Side-chain swaps in a minibinder against a Glomeraceae kinase-like protein

The surface that this binder covered was mostly helical, a patch of methionine, isoleucine, leucine and valine side chains bordered by polar and charged groups, several of them acidic. It belonged to a kinase-like domain-containing protein from Glomeraceae. Every structure here was predicted, and every verdict on binding was computed from those models rather than measured.

The target, possibly one domain of the full protein: MDIDLRKYLQQNHNQLTWKDRIKITYEIILALSYIHDEKAIHRDLHSGNILFSQFNDRWYISDLGFCGPADKSSTSIYGNLPYIAPEVIVEREYTFASDIYSIAILMWEISSGQPPFINYEHENDIVMNVINGLRPKIVPGTPLEYKNLMKECWDADPLKRPDANALI

The starting minibinder, 87 residues long: QLTPRQLVRVFILARKIAKRNGETSEKEAERLKKMLEQWLKNSVYWKSGSVRVSVVPDPDAEGEEIQYKPKFIFSDELQSIYDELQQ

Here is the predicted structure of the unmutated complex.
Amino acid sequence: MDIDLRKYLQQNHNQLTWKDRIKITYEIILALSYIHDEKAIHRDLHSGNILFSQFNDRWYISDLGFCGPADKSSTSIYGNLPYIAPEVIVEREYTFASDIYSIAILMWEISSGQPPFINYEHENDIVMNVINGLRPKIVPGTPLEYKNLMKECWDADPLKRPDANALI
Amino acid sequence: QLTPRQLVRVFILARKIAKRNGETSEKEAERLKKMLEQWLKNSVYWKSGSVRVSVVPDPDAEGEEIQYKPKFIFSDELQSIYDELQQ
């Protein structure tokens, strides 16, 4: 059974170097670039959907539960709320840029070893504060380039977010 | 600032999240009502009286326990949007 990123971080966070964290991040972004190059949007990116293959030593994206933007109803109920872009919350429409927002949250999780917004008891508090600009707090010691990319990827304006190929 | 349509979507979502998470006691519904009011208090929608929130029993809930939910009291414009989005 391949381990998911969330369990991997729980087990190994204190032992990961920044070289390790950047490699994990790079492999996830590369995997997303292949999905986006095929004109697909994942819509459910979170650490439970990122798996490590022990057979080829690569991180990959699982759970192809995306069907494209065929049904606009109830899309805000799917997925893990900490990873959902604020414009998806208010418009119920997923885009390539909303996947990039989820990447930023994953980058933060990789940097911290902690689930995003674990300190919030109620999901509605996360939702309302993210609409108002709430983002995870940058972990001290995060390399400047990693921090700057993460901030660009979770920009409130989806047009300011880089695409997956620019992140590589 | 949210548009009227975006505001109504957030309110619908907030109620759906509470129900999905089983946050349906009277106390939990009152907490959600207060949180929505605090979130809105500086907005044009609150200041103009375009939206208010109350707590009511949920008539669609199954089982013997009374479940509660926020009820949104919208101006005519917001109510029209709400009705459209419920289709």

The binder met the target mainly through its first two helices. At each step, a script made one or two swaps in the working design, meaning the best design up to that point.

1. Phenylalanine in place of Leu2, together with valine in place of Leu36, was predicted to be damaging. In the binder's opening loop, Leu2 had rested on the target's Val90, and the ring reached Ile131 as well. In the second helix, however, Leu36 had packed against the target's Met128, which the shorter valine only grazed. That loss may have outweighed the gain, and the starting design was kept.

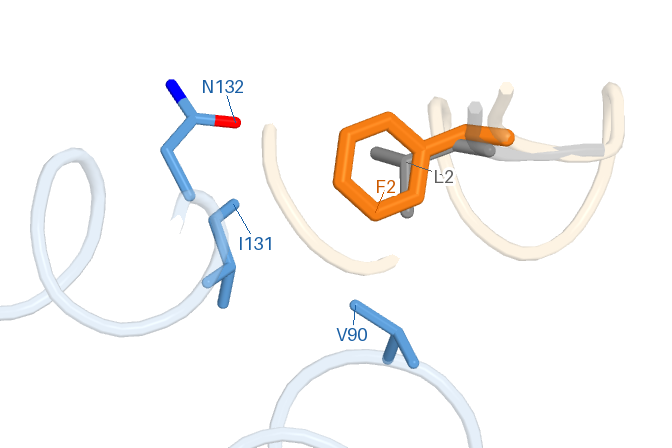
Phenylalanine in place of Leu2, with the old side chain gray, the new one orange, and the target's Val90, Ile131 and Asn132 blue. Each close-up shows one of several predicted models, with close polar atoms joined by dashes; the text goes by what most predictions agree on, which may be fewer bonds.

2. Glycine in place of Leu2 and glutamate in place of Arg20 were predicted to be severely damaging. Glycine had no side chain to lay against the target's Val90, and the charge reversal in the first helix removed a salt bridge to the target's Glu123. Either loss could have mattered, and both swaps were dropped.

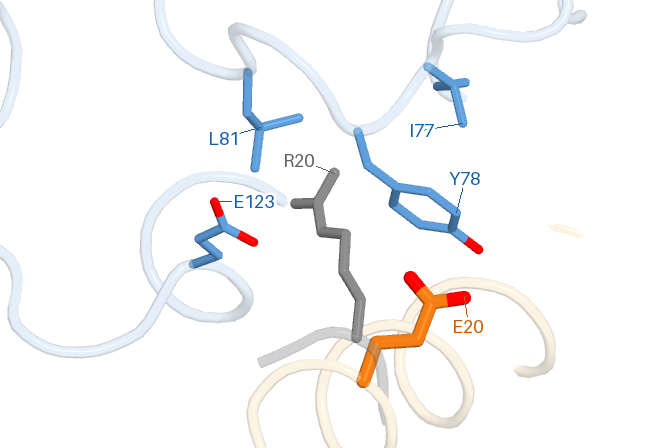
Glutamate in place of Arg20, with the target's Ile77, Tyr78, Leu81 and Glu123.

3. With asparagine in place of Leu32 and glutamate in place of Trp39, the predicted damage was again severe. From the second helix, Leu32 had leaned on the target's Asn124, while Trp39 had covered its Met128 and Ile131 and hydrogen-bonded to the Met128 backbone. The variant could not be placed reliably on the target and was discarded. Polar side chains were probably poor substitutes for that hydrophobic bulk.

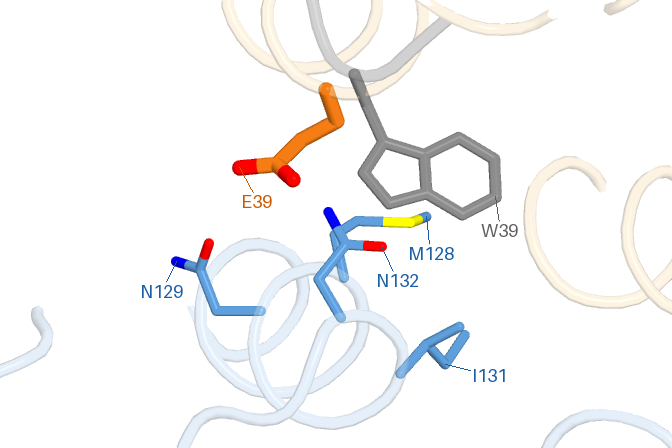
Glutamate in place of Trp39, overlaid on the earlier design's pose, with the target's Met128, Asn129, Ile131 and Asn132.

4. Alanine in place of Val10 and leucine in place of Ile17, both in the first helix, were predicted to be damaging. Valine had touched the target's Met128 and Ile131, but alanine reached only Met128. Leucine kept isoleucine's contact with the target's Leu81 and lost the one with Asn124. Thinner packing was the likely cost, and neither swap stayed.

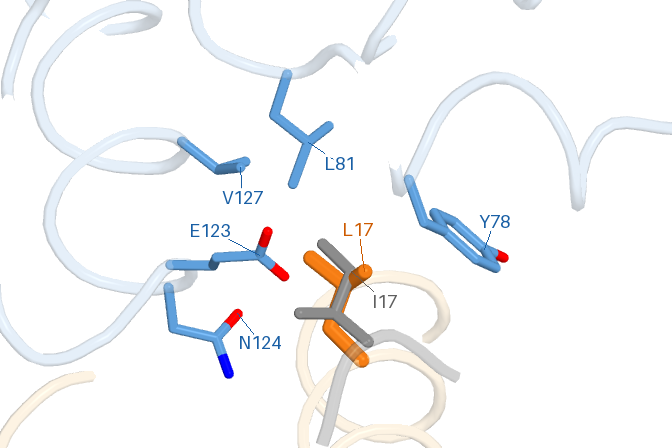
Leucine in place of Ile17, near the target's Leu81, Asn124 and Val127.

5. Glutamate in place of Arg15, paired with lysine in place of Glu26, was predicted to be advantageous. These positions, in the first and second helices respectively, had no lasting contact with the target before or after. The binder's Arg9 gained a hydrogen bond to the backbone of the target's Val90, so the benefit may have been indirect. Both swaps entered the working design.

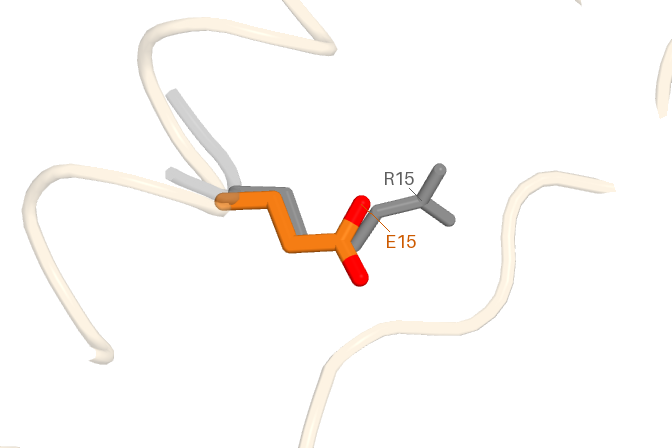
Glutamate in place of Arg15, with no target residue near enough to draw.

6. Glutamate in place of Leu2 and leucine in place of Ile12 came out as highly damaging in the prediction. Leu2, which lay against the target's Ile131 in the working design's model, gave way to a charged side chain that found no stable partner. Position 12 in the first helix lost a faint touch on the target's Arg92, and the binder's Arg9 lost its new hydrogen bond. The pair was set aside, a second hint that position 2 suited a hydrophobic residue.

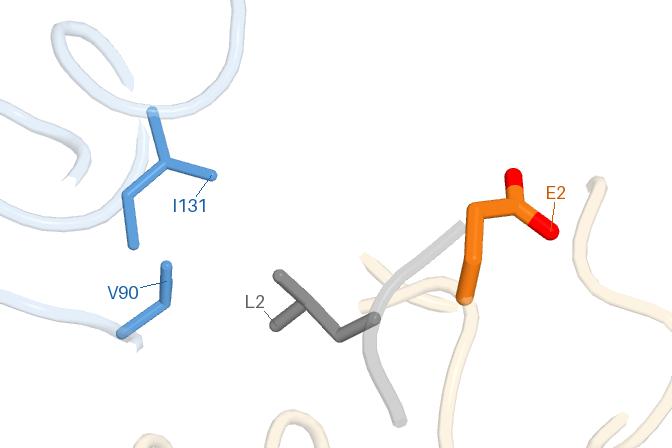
Glutamate in place of Leu2, beside the target's Val90 and Ile131.

7. Tyrosine in place of Ala14 was, by itself, predicted to be severely damaging. This first-helix alanine had sat close enough for its backbone to hydrogen-bond with the target's Asn124. With tyrosine, no trustworthy arrangement of the complex emerged. The likeliest reading was that so close an approach left no room for an aromatic ring, and alanine remained.

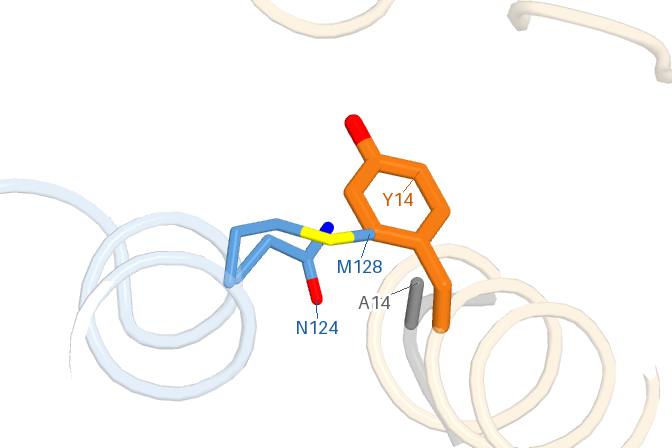
Tyrosine in place of Ala14, with the target's Asn124 and Met128.

8. Glutamate in place of both Lys16 and Asp76 was predicted to be advantageous. Lys16, in the first helix, had held its positive charge near the target's Arg92. Glutamate ended that pairing without forming a persistent contact of its own, and the binder's Leu13 gained packing against the target's Ile89. Position 76, in the fourth helix, stayed out of the interface. Relief of repulsion was a plausible explanation, though neither swap was tested alone. Both were carried forward.

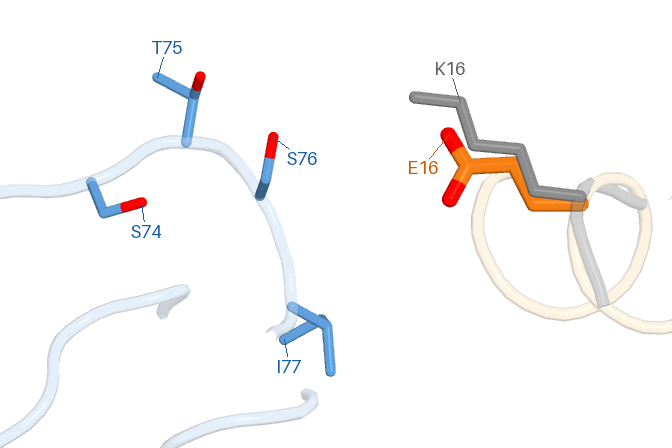
Glutamate in place of Lys16, with the target's Ser74, Thr75, Ser76 and Ile77.

9. Histidine in place of Asn21, in the first helix, was predicted to be damaging. Like asparagine, it hydrogen-bonded to the target's Glu123, but its binder neighbour Arg20 lost the salt bridge to that same glutamate. Perhaps the bulkier ring fitted this polar spot less well, even with the hydrogen bond intact. The working design kept asparagine.

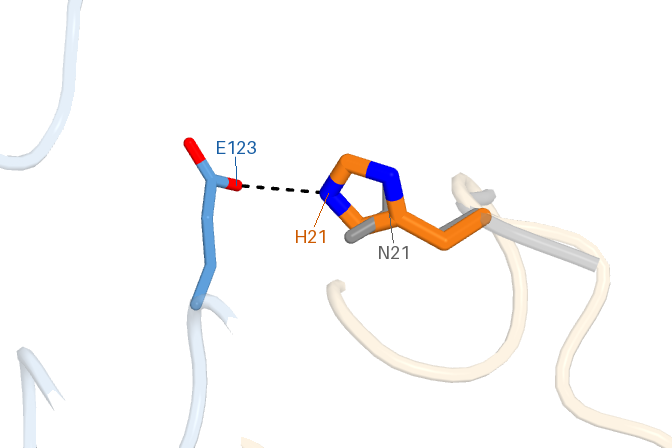
Histidine in place of Asn21, beside the target's Glu123.

10. Heavy damage was predicted for glutamine in place of Glu23 combined with phenylalanine in place of Leu36. In the loop after the first helix, glutamine preserved the hydrogen bond to the target's His122 and also packed against it. Phenylalanine retained the target's Met128 and added Asn124. The binder's Leu13 slipped off the target's Ile77, but the contacts hardly accounted for so large a setback. Neither swap was retained.

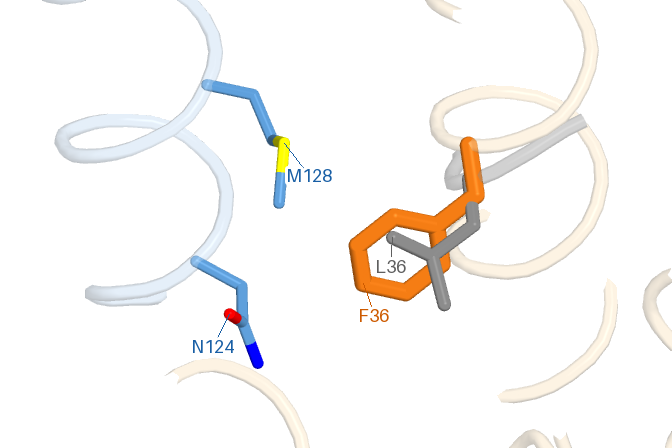
Phenylalanine in place of Leu36, with the target's Asn124 and Met128.

11. Methionine in place of Val10 and proline in place of Ala18 were predicted to be very damaging. Valine had nestled against the target's Met128 and Ile131, and alanine had just brushed its Asn124. The variant had no dependable placement from which to read new contacts. Proline, lacking a backbone amide hydrogen, may have disrupted the first helix, or the longer methionine may have crowded the interface. Both were discarded.

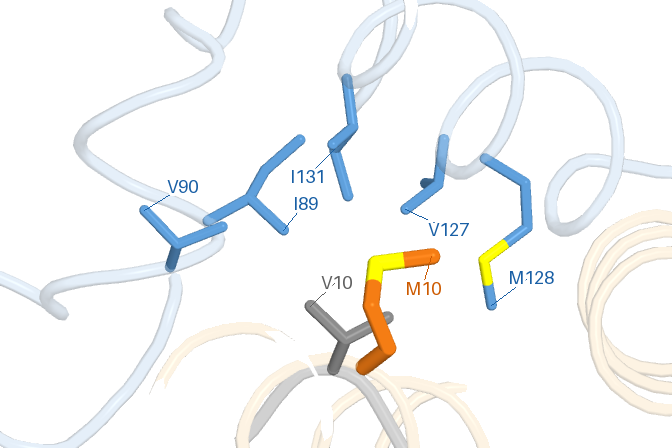
Methionine in place of Val10, overlaid on the earlier design's pose, with the target's Ile89, Val90, Val127, Met128 and Ile131.

12. Putting phenylalanine in place of both Leu13 and Arg31 was predicted to be strongly damaging. In the first helix, position 13 extended its reach from the target's Ile77 and Ile89 to include Leu81 and Val127. In the second, position 31 still lay against the target's His122, but lost the hydrogen bond to it and the salt bridge to Asp125. Extra packing apparently could not replace those polar bonds, or was itself too tight. The working design stood.

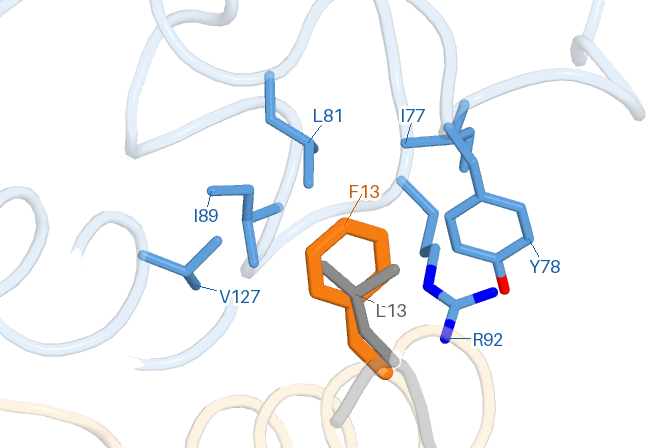
Phenylalanine in place of Leu13, among the target's Ile77, Leu81, Ile89 and Val127.

13. Tyrosine in place of Leu36, a lone swap, was predicted to be severely damaging. It lay on the target's Met128 as leucine had, and the binder's Phe11 and Leu13 even gained contacts, so lost packing was no explanation. Taken with the valine and phenylalanine variants, the result suggested a site fitted to leucine's size and shape. Leucine stayed.

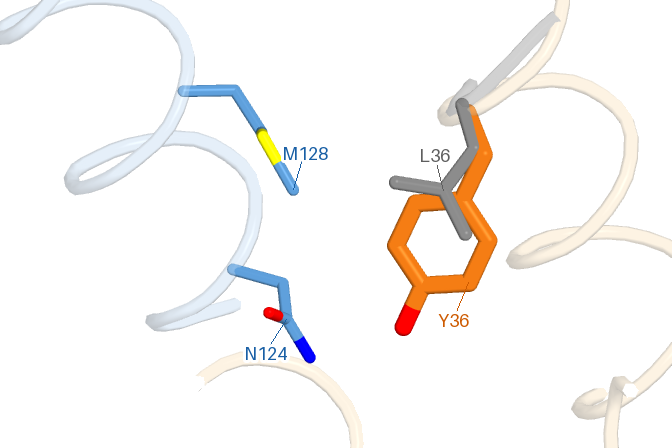
Tyrosine in place of Leu36, with the target's Asn124 and Met128.

14. Valine in place of Pro70 was predicted to be advantageous, and it joined the working design. Neither residue engaged the target from this position in the second strand. Valine generally suits a strand better than proline does, so the gain may have come through the binder's own fold. The salt bridge from the binder's Arg20 to the target's Glu123 disappeared, suggesting that its loss alone had not explained the earlier setbacks.

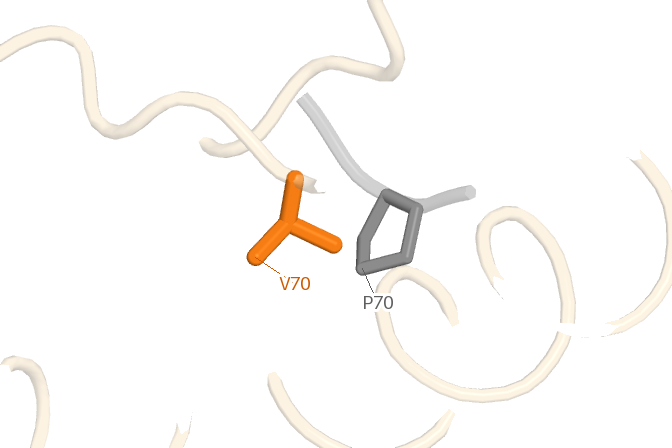
Valine in place of Pro70, with no target residue within drawing distance.

15. For tyrosine in place of both Asn21 and Trp39, the prediction was a highly damaging one. At position 21, a hydrogen bond to the target's Glu123 became simple packing. At position 39, the smaller ring only skimmed the target's Met128, Ile131 and Asn132, and tryptophan's hydrogen bond to the Met128 backbone was gone. Both losses plausibly contributed, and the pair was rejected.

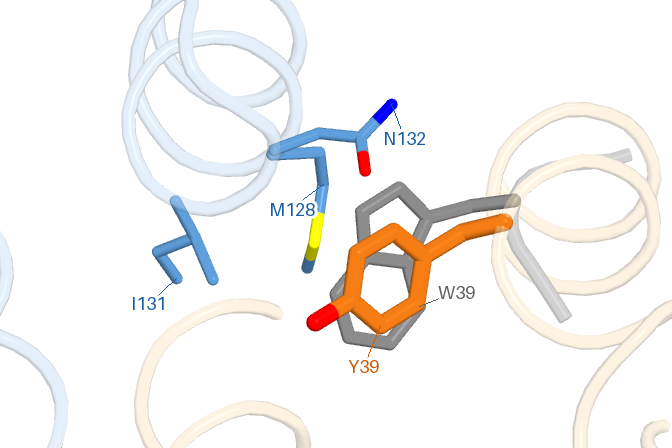
Tyrosine in place of Trp39, with the target's Met128, Ile131 and Asn132.

16. Glutamate in place of Gln38 and asparagine in place of Ser75 were predicted to be tolerated, leaving the design essentially level. Neither the second-helix position nor the loop position held on to the target before or after, which fitted a neutral result. The working design went on without them.

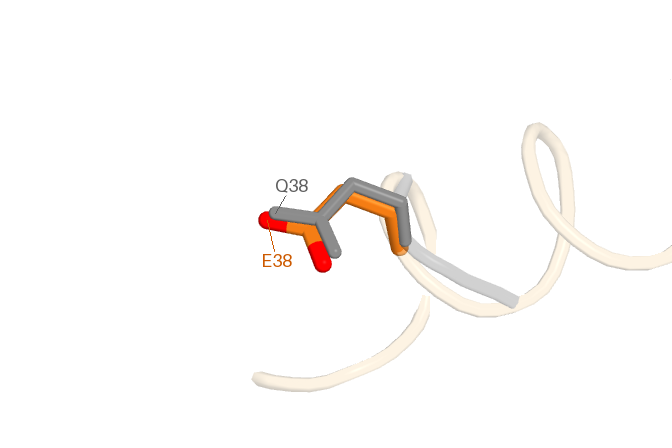
Glutamate in place of Gln38, with no target residue close enough to show.

The best design overall was the one from step 14, predicted to be far better than the start. It carried Glu15, Glu16, Lys26, Val70 and Glu76, none of which was in steady contact with the target.

Its sequence: QLTPRQLVRVFILAEEIAKRNGETSKKEAERLKKMLEQWLKNSVYWKSGSVRVSVVPDPDAEGEEIQYKVKFIFSEELQSIYDELQQ

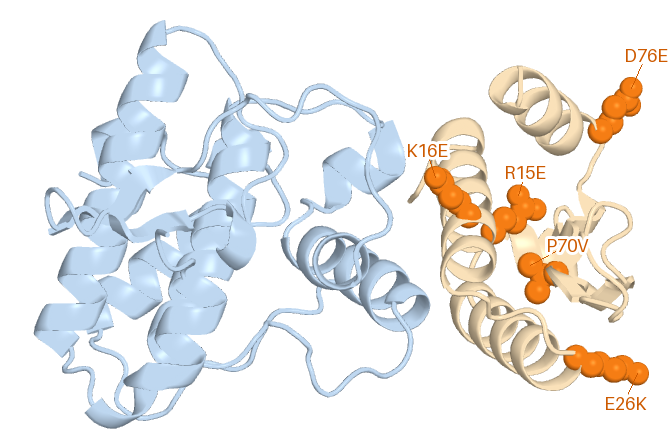
The whole final complex, with the target pale blue, the binder pale orange, and the side chains that differ from the start as orange spheres.

So what did this target want from a binder? The predictions favored closely fitted hydrophobic side chains around its Met128, supplied by the binder's Val10, Met35, Leu36 and Trp39, with the valine and tryptophan also covering the target's Ile131 and the tryptophan adding a hydrogen bond. The binder's aliphatic Leu2, Leu13 and Ile17 extended that cover over the target's Val90, Ile89 and Leu81. Beside the target's Asn124, the favored design had a small residue at position 14 and leucine at 32.

Around this patch, the predictions favored matched polar partners: the binder's Gln6 and Arg9 for the target's Glu91, Asn21 for its Glu123, Glu23 for its His122, and Arg31 for its His122 and Asp125. Several of these roles rested on modelled contacts or paired swaps alone.

The predictions went against tyrosine at 14 or 36 and histidine at 21. With the lesser certainty of paired swaps, they also went against stripping hydrophobic bulk from 2, 10 or 39, losing the charge at 31, putting proline in the first helix, and leaving a positive charge at 16 near the target's Arg92. They did not reliably reward added contacts. They favored keeping the fitted face intact while adjusting charges and a strand residue outside it.